Mutations of a minibinder against HypA

The target is the hydrogenase maturation factor HypA from Pseudomonadota.

Target sequence: MHELSVCMSLLEQVERIAREHGAERVERILLRIGPLSGVEAALLANAYPLAAAGSIAEHARLDIEPAPVRVHCIDCGQESEASPNRLLCLHCGSYHTKLSSGDEMLLASLEMSIPEEPSETQEPPAAPSSP

Starting binder sequence: NLVKRFEKNIIALGPMSDEDMFLAKKLLYKRLARRGMTKEDVEETKRLFKKLGFWNEKSTPENVLRAQ

Here is the predicted structure of the unmutated complex.
Amino acid sequence: MHELSVCMSLLEQVERIAREHGAERVERILLRIGPLSGVEAALLANAYPLAAAGSIAEHARLDIEPAPVRVHCIDCGQESEASPNRLLCLHCGSYHTKLSSGDEMLLASLEMSIPEEPSETQEPPAAPSSP
Amino acid sequence: NLVKRFEKNIIALGPMSDEDMFLAKKLLYKRLARRGMTKEDVEETKRLFKKLGFWNEKSTPENVLRAQ
């Protein structure tokens, strides 16, 4: 199943970021997943504990938000939110649109702790920044 | 115990392909190696994957970790 591979790739990125910030533990991972991304949030969440076991993020809370479907209309030039089933311009009803969002999976934020403990809620995650 | 946590998580995830089961085995060995893999860790891993029906003579840490 590709969700395990996606989780493993996510955790490699998370571990790189955590190491760069000198963090000892990841507390929360916020993902933003569009309905057109090909990644199913529930299946990703199910695979996460296996992928995360024994890692810096093992006990992190994984939060997943939907990303909106947005389109850019070629006919009127405006951007608008659209249905995943119907990529129409909200302003003029044209089918001549290009996706501007809704097909992505993004690491939106990462909360980490540094050896003195209570940095759990900073955004963006802020390890002590001095190397 | 990391091996026990892997067992629980594999069971909870449900049926897995041979490719996914190999990835799980490789992941477990990588995580054990980072913390200092003991002989007991290897024996527990062997018991786990034998129980799952996914152990053969190539399933040793040496072979699995070299196979990248």

All structures here are computed, and each change in binding is predicted rather than measured.

The first variant carries I10K, S17T, L27M and R31E, and is predicted to bind far worse than the starting design. It has no reliable pose, so only the original contacts can inform an explanation. Binder I10 in helix 1 packs against target L50, while loop residue S17 only grazes target M1. In helix 2, L27 rests on target A51, and R31 hydrogen-bonds to the backbone of target A51 and A53. A lysine at a nonpolar contact and a glutamate replacing a hydrogen-bond donor are both plausible liabilities.

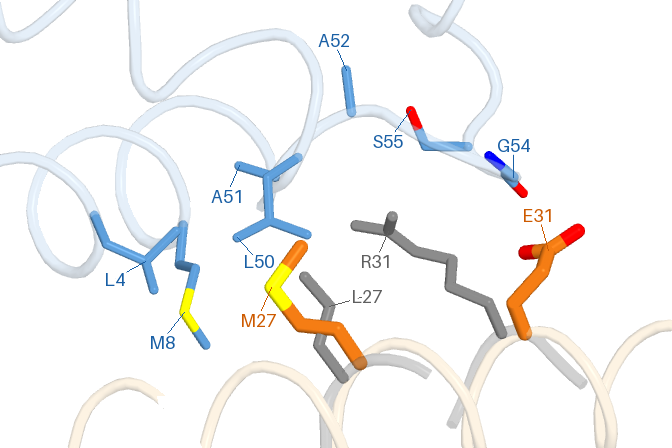
R31E and L27M overlaid on the earlier pose near target M8, L50 and A51, with old side chains gray, new ones orange and target residues blue. Only one of the repeated predictions is pictured each time, with dashes for its possible hydrogen bonds; the text counts only contacts that most of the models share.

With L52M alone, in binder helix 3, predicted affinity falls. The leucine makes no steady contact with the target, and the variant cannot be placed with confidence. The contacts do not explain the loss.

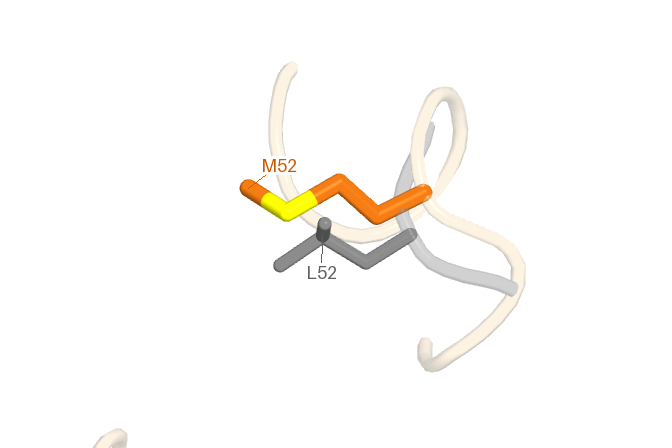
L52M overlaid on the earlier pose, with no target residue close enough to draw.

The combination R5K, D20E, A24Q and L27Q is far inferior by the score, and its pose is uncertain. In the starting design, binder R5 forms a salt bridge with target E58, D20 hydrogen-bonds to the backbone of target M1, and A24 lightly touches target L50. The first two mutations keep the charge but alter the geometry, while the glutamines bring polar groups to a nonpolar surface. Any of these could contribute.

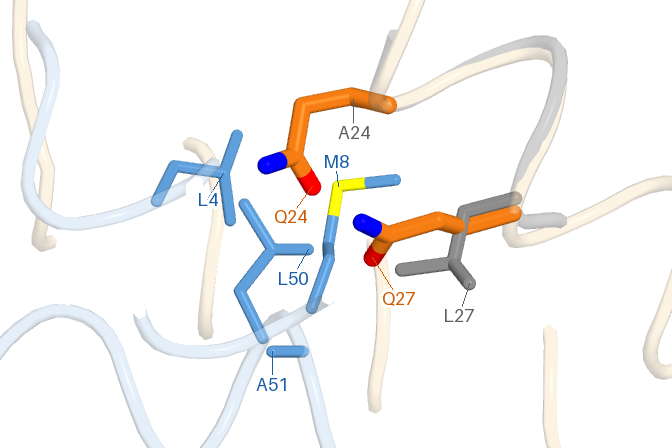
L27Q and A24Q overlaid on the earlier pose near target L4, M8, L50 and A51.

A24V by itself, in binder helix 2, comes out behind in the prediction. The alanine only brushes target L50, whereas the valine packs against target M8 and the binder adopts a different pose. The new contact may come at the expense of the fit elsewhere in this design.

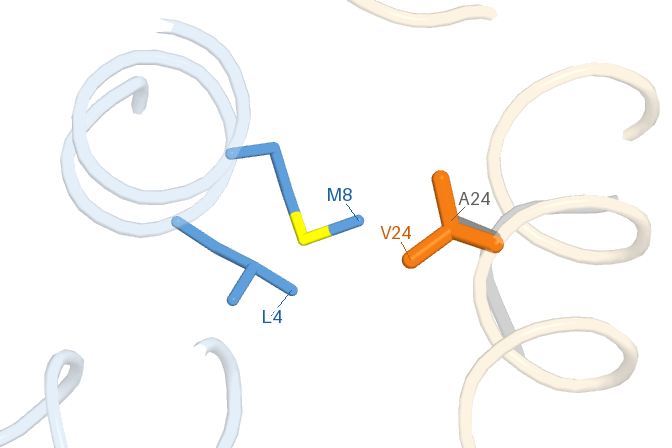
A24V near target L4 and M8, with the old binder overlaid on the new pose.

For L2I, N9L, S17K and L27V together, predicted affinity falls sharply. No dependable pose emerges. Binder L2 and L27 originally pack on target A53 and A51, and β-branched replacements may suit these helical sites less well. N9L also removes the amide that hydrogen-bonds to the backbone of target P49, although the effects cannot be separated.

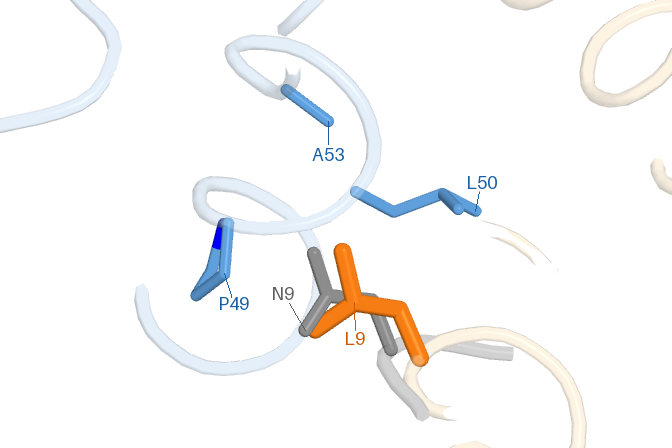
N9L near target P49, L50 and A53.

A variant with L2M, D20F, L23M and A24Q is predicted to bind much worse, with no trustworthy placement on the target. Phenylalanine cannot reproduce the side-chain hydrogen bond from binder D20 to target M1. The methionines replace leucines that pack on target A53 and M8, and their greater flexibility may make that packing less favorable.

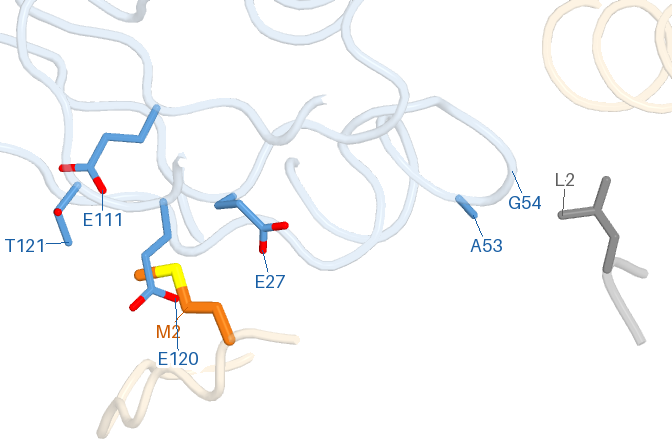
L2M overlaid on the earlier pose, with target residues including A53 and G54.

F6W, L23M, A24E and L27P together come out far behind in the prediction. The model does not settle on a pose. Binder F6 lies against target L50 and A53, where tryptophan may be too large. The glutamate puts a charge beside target L50, and a proline within binder helix 2 is likely to distort it.

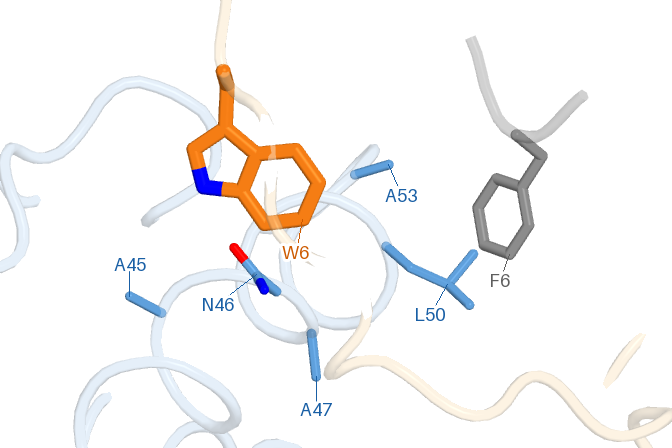
F6W overlaid on the earlier pose near target N46, A47, L50 and A53.

The set L2N, D20A, A24V and R31N is inferior by the score. The pose shifts, and binder N2 has no lasting contact. A20 and N31 still pack on target M1 and A53, but the backbone hydrogen bonds made by D20 and R31 are gone. So are the hydrogen bond from binder N9 to target P49 and the salt bridge from binder R34 to target E15. New packing by binder F6, A12, L23 and V24 apparently fails to compensate.

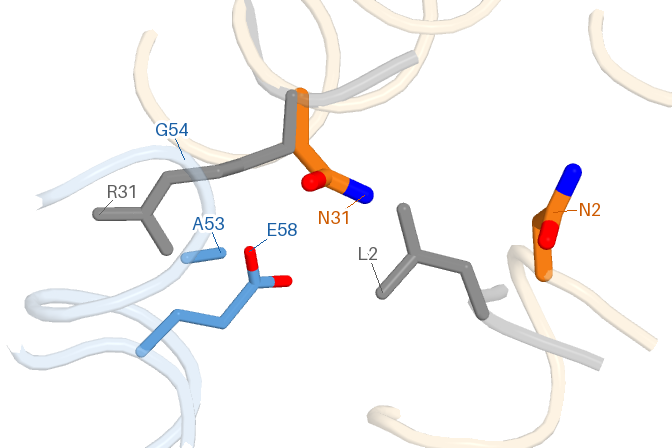
R31N and L2N near target A53, G54 and E58, with the old binder overlaid on the new pose.

With N9H, A24V, S59F and R66K, predicted affinity drops steeply and the pose is unresolved. Binder N9 and A24 originally face the target around L50, whereas S59 in a loop and R66 in helix 4 make no steady contact. The contacts do not show which mutation is responsible. The starting design remains the best design so far.

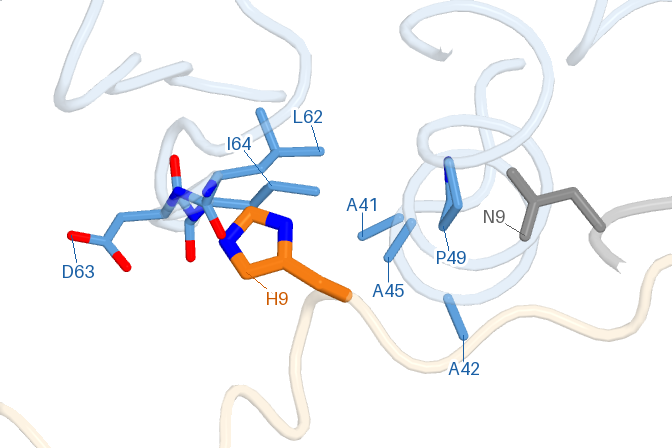
N9H overlaid on the earlier pose, with target residues including A45 and P49.

N9H on its own is predicted to bind better. Histidine keeps the packing against target P49 and L50 but loses the hydrogen bond to the P49 backbone. That bond is therefore dispensable in the model, and the flat ring may fit this nonpolar patch better than the amide. The preceding loss probably involved the accompanying mutations. This variant becomes the best design so far, and H9 is carried forward.

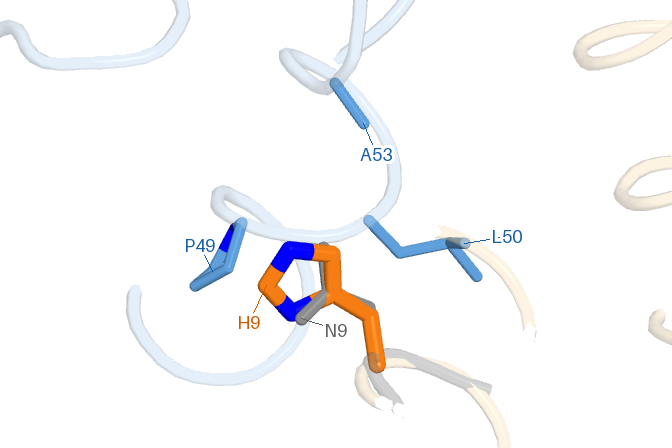
N9H near target P49, L50 and A53.

Adding R5I, L23W, R31G and R34I gives a variant that is far inferior by the score. It lacks a credible pose. Binder R5 and R34 can no longer form salt bridges with target E58 and E15, and glycine removes the R31 side chain that bonds to the target backbone. Tryptophan adds considerable bulk where binder L23 just touches target L4. Losing several polar anchors at once is a likely cause.

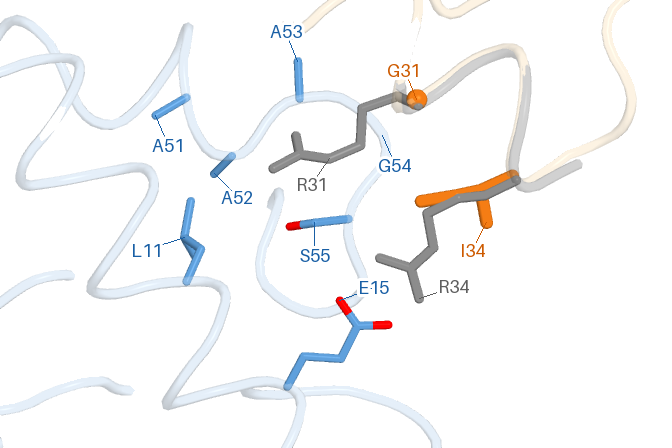
R31G and R34I overlaid on the earlier pose near target E15, A51, A53 and G54.

F6I, H9L, A24W and R34E together are predicted to bind worse than the best design so far. Binder I6 keeps target A53 but loses L50, while L9 still packs on target P49 and L50. W24 packs on target M8 and L50 and hydrogen-bonds to the L50 backbone. E34 forms a salt bridge with target R19 but sits near the like charge of target E15. Elsewhere binder M16 and L27 gain contacts, but L13 loses target N46 and L27 loses target A51. The lost packing may outweigh the additions.

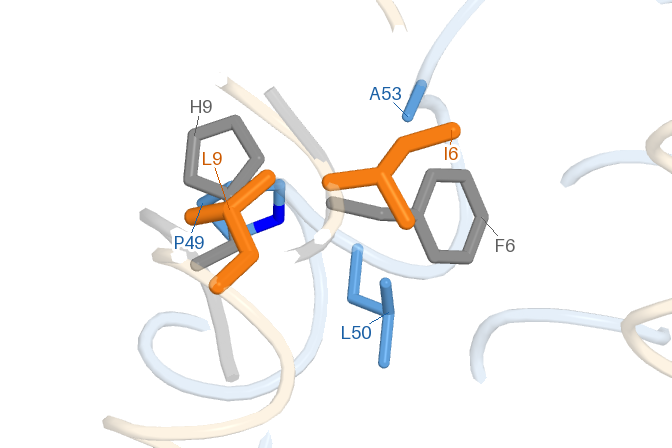
H9L and F6I near target P49, L50 and A53.

K25M leaves predicted affinity essentially unchanged. Neither side chain at this site in binder helix 2 engages the target steadily, which is consistent with a neutral result. The mutation is not kept.

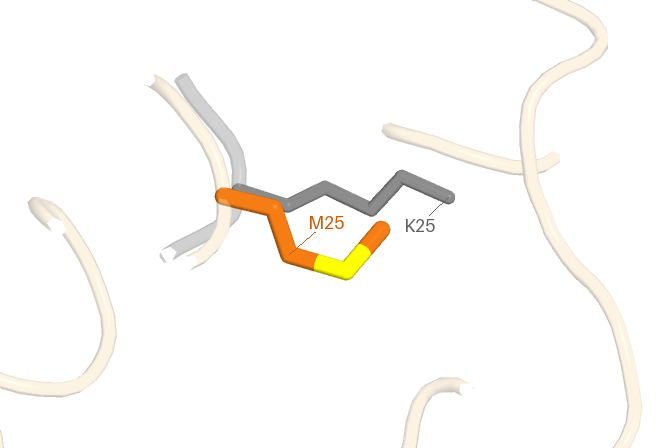
K25M, with no target residue close enough to draw.

L2M alone comes out far behind in the prediction. Binder L2 packs on target A53, and with methionine the complex has no reliable pose. Hydrophobicity alone thus seems insufficient, and the shape of leucine may matter. Every other variant that replaces L2 also fares worse.

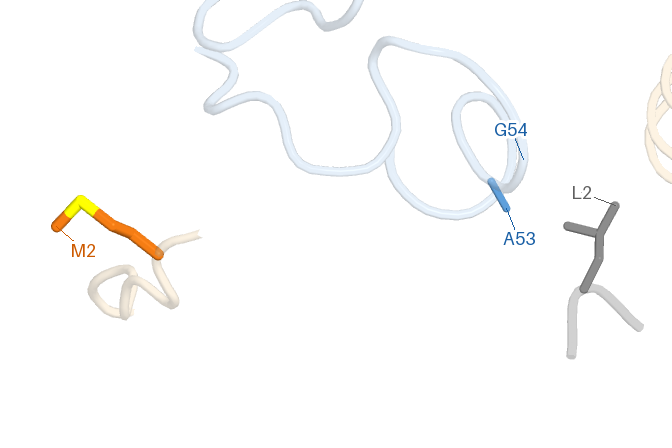
L2M overlaid on the earlier pose near target A53 and G54.

L52M, now in the design containing H9, is about level by the score. Neither residue makes a steady target contact. Its earlier penalty therefore does not appear to be general, but the mutation is not retained.

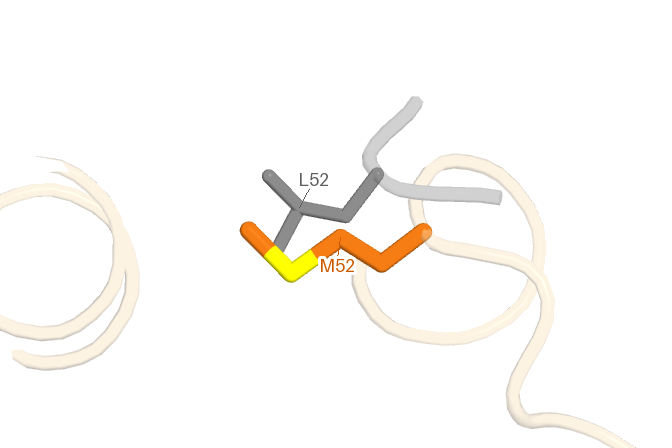
L52M, with no target residue near enough to be shown.

With K4S, I11E, A24V and R34E, predicted affinity rises. Binder positions 4 and 11, in helix 1, have no steady target contact before or after, and V24 lightly touches target L4, M8 and L50. R34E gives up a salt bridge with target E15 and places a like charge near it, but removes the proximity of the arginine to target R19. Binder R31 now forms a salt bridge with target E15, which may offset the loss. No single mutation can be credited, especially as A24V and R34E also occur in inferior variants. All four are carried forward in the best design so far.

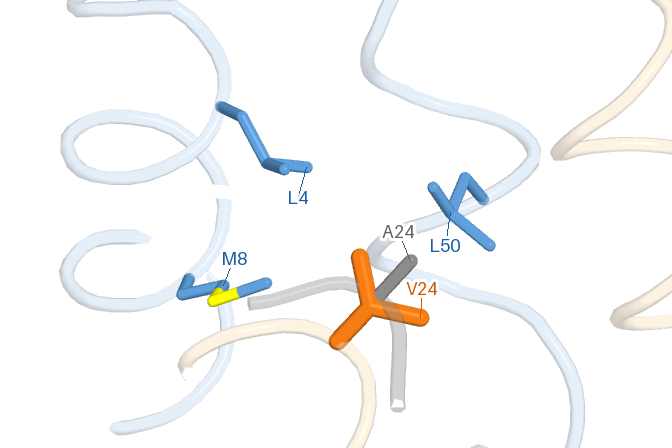
A24V near target L4, M8 and L50.

The variant with F6I, L13F, K30Y and R35K is predicted to bind far worse, and no convincing pose is found. Binder F6 packs on target L50 and A53, and L13 on target N46, A47 and L50, so reshaping both may disturb the fit of helix 1. Tyrosine cannot maintain the salt bridge from binder K30 to target E15, while binder R35 only skims target G54 to begin with.

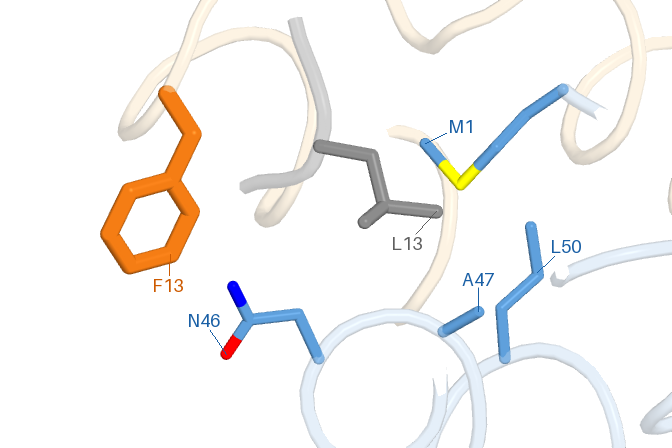
L13F overlaid on the earlier pose near target M1, N46, A47 and L50.

The best design overall carries K4S, N9H, I11E, A24V and R34E. It is predicted to bind far better than the starting design, and its interface is modelled with confidence.

Final binder sequence: NLVSRFEKHIEALGPMSDEDMFLVKKLLYKRLAERGMTKEDVEETKRLFKKLGFWNEKSTPENVLRAQ

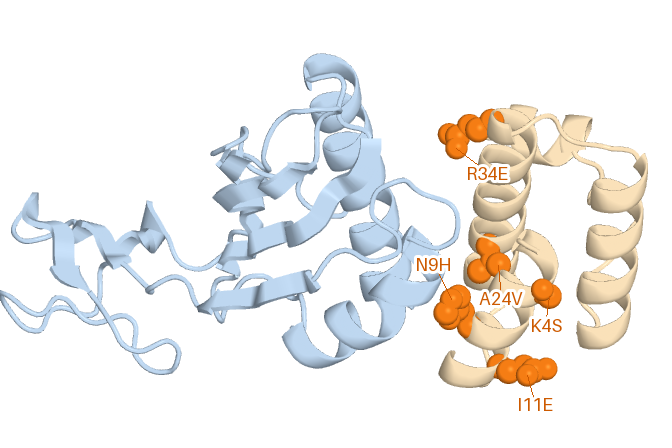
The final complex, with the target pale blue, the binder pale orange and side chains that differ from the start as orange spheres.

The predictions favor a binder that covers the largely nonpolar target surface from N46 to A53. Helix 1 does this with L2, F6, H9, I10 and L13, the last four all touching target L50. Single mutations support leucine over methionine at position 2 and histidine over asparagine at position 9. Helix 2 adds the aliphatic L23 and L27 against target M8 and A51, with a small nonpolar residue at position 24, where the effect of valine depends on context.

Around this patch, the favored design has R5 paired with target E58, K30 and R31 paired with target E15, D20 bonded to the backbone of target M1, and R31 also bonded to the backbone of target A51 and A53. Position 34 need not be positive, at least when its neighbors engage target E15. The predictions argue against removing these anchors, placing charges or much larger side chains on the nonpolar patch, and putting proline in helix 2, although those cautions rest on variants with several mutations at once.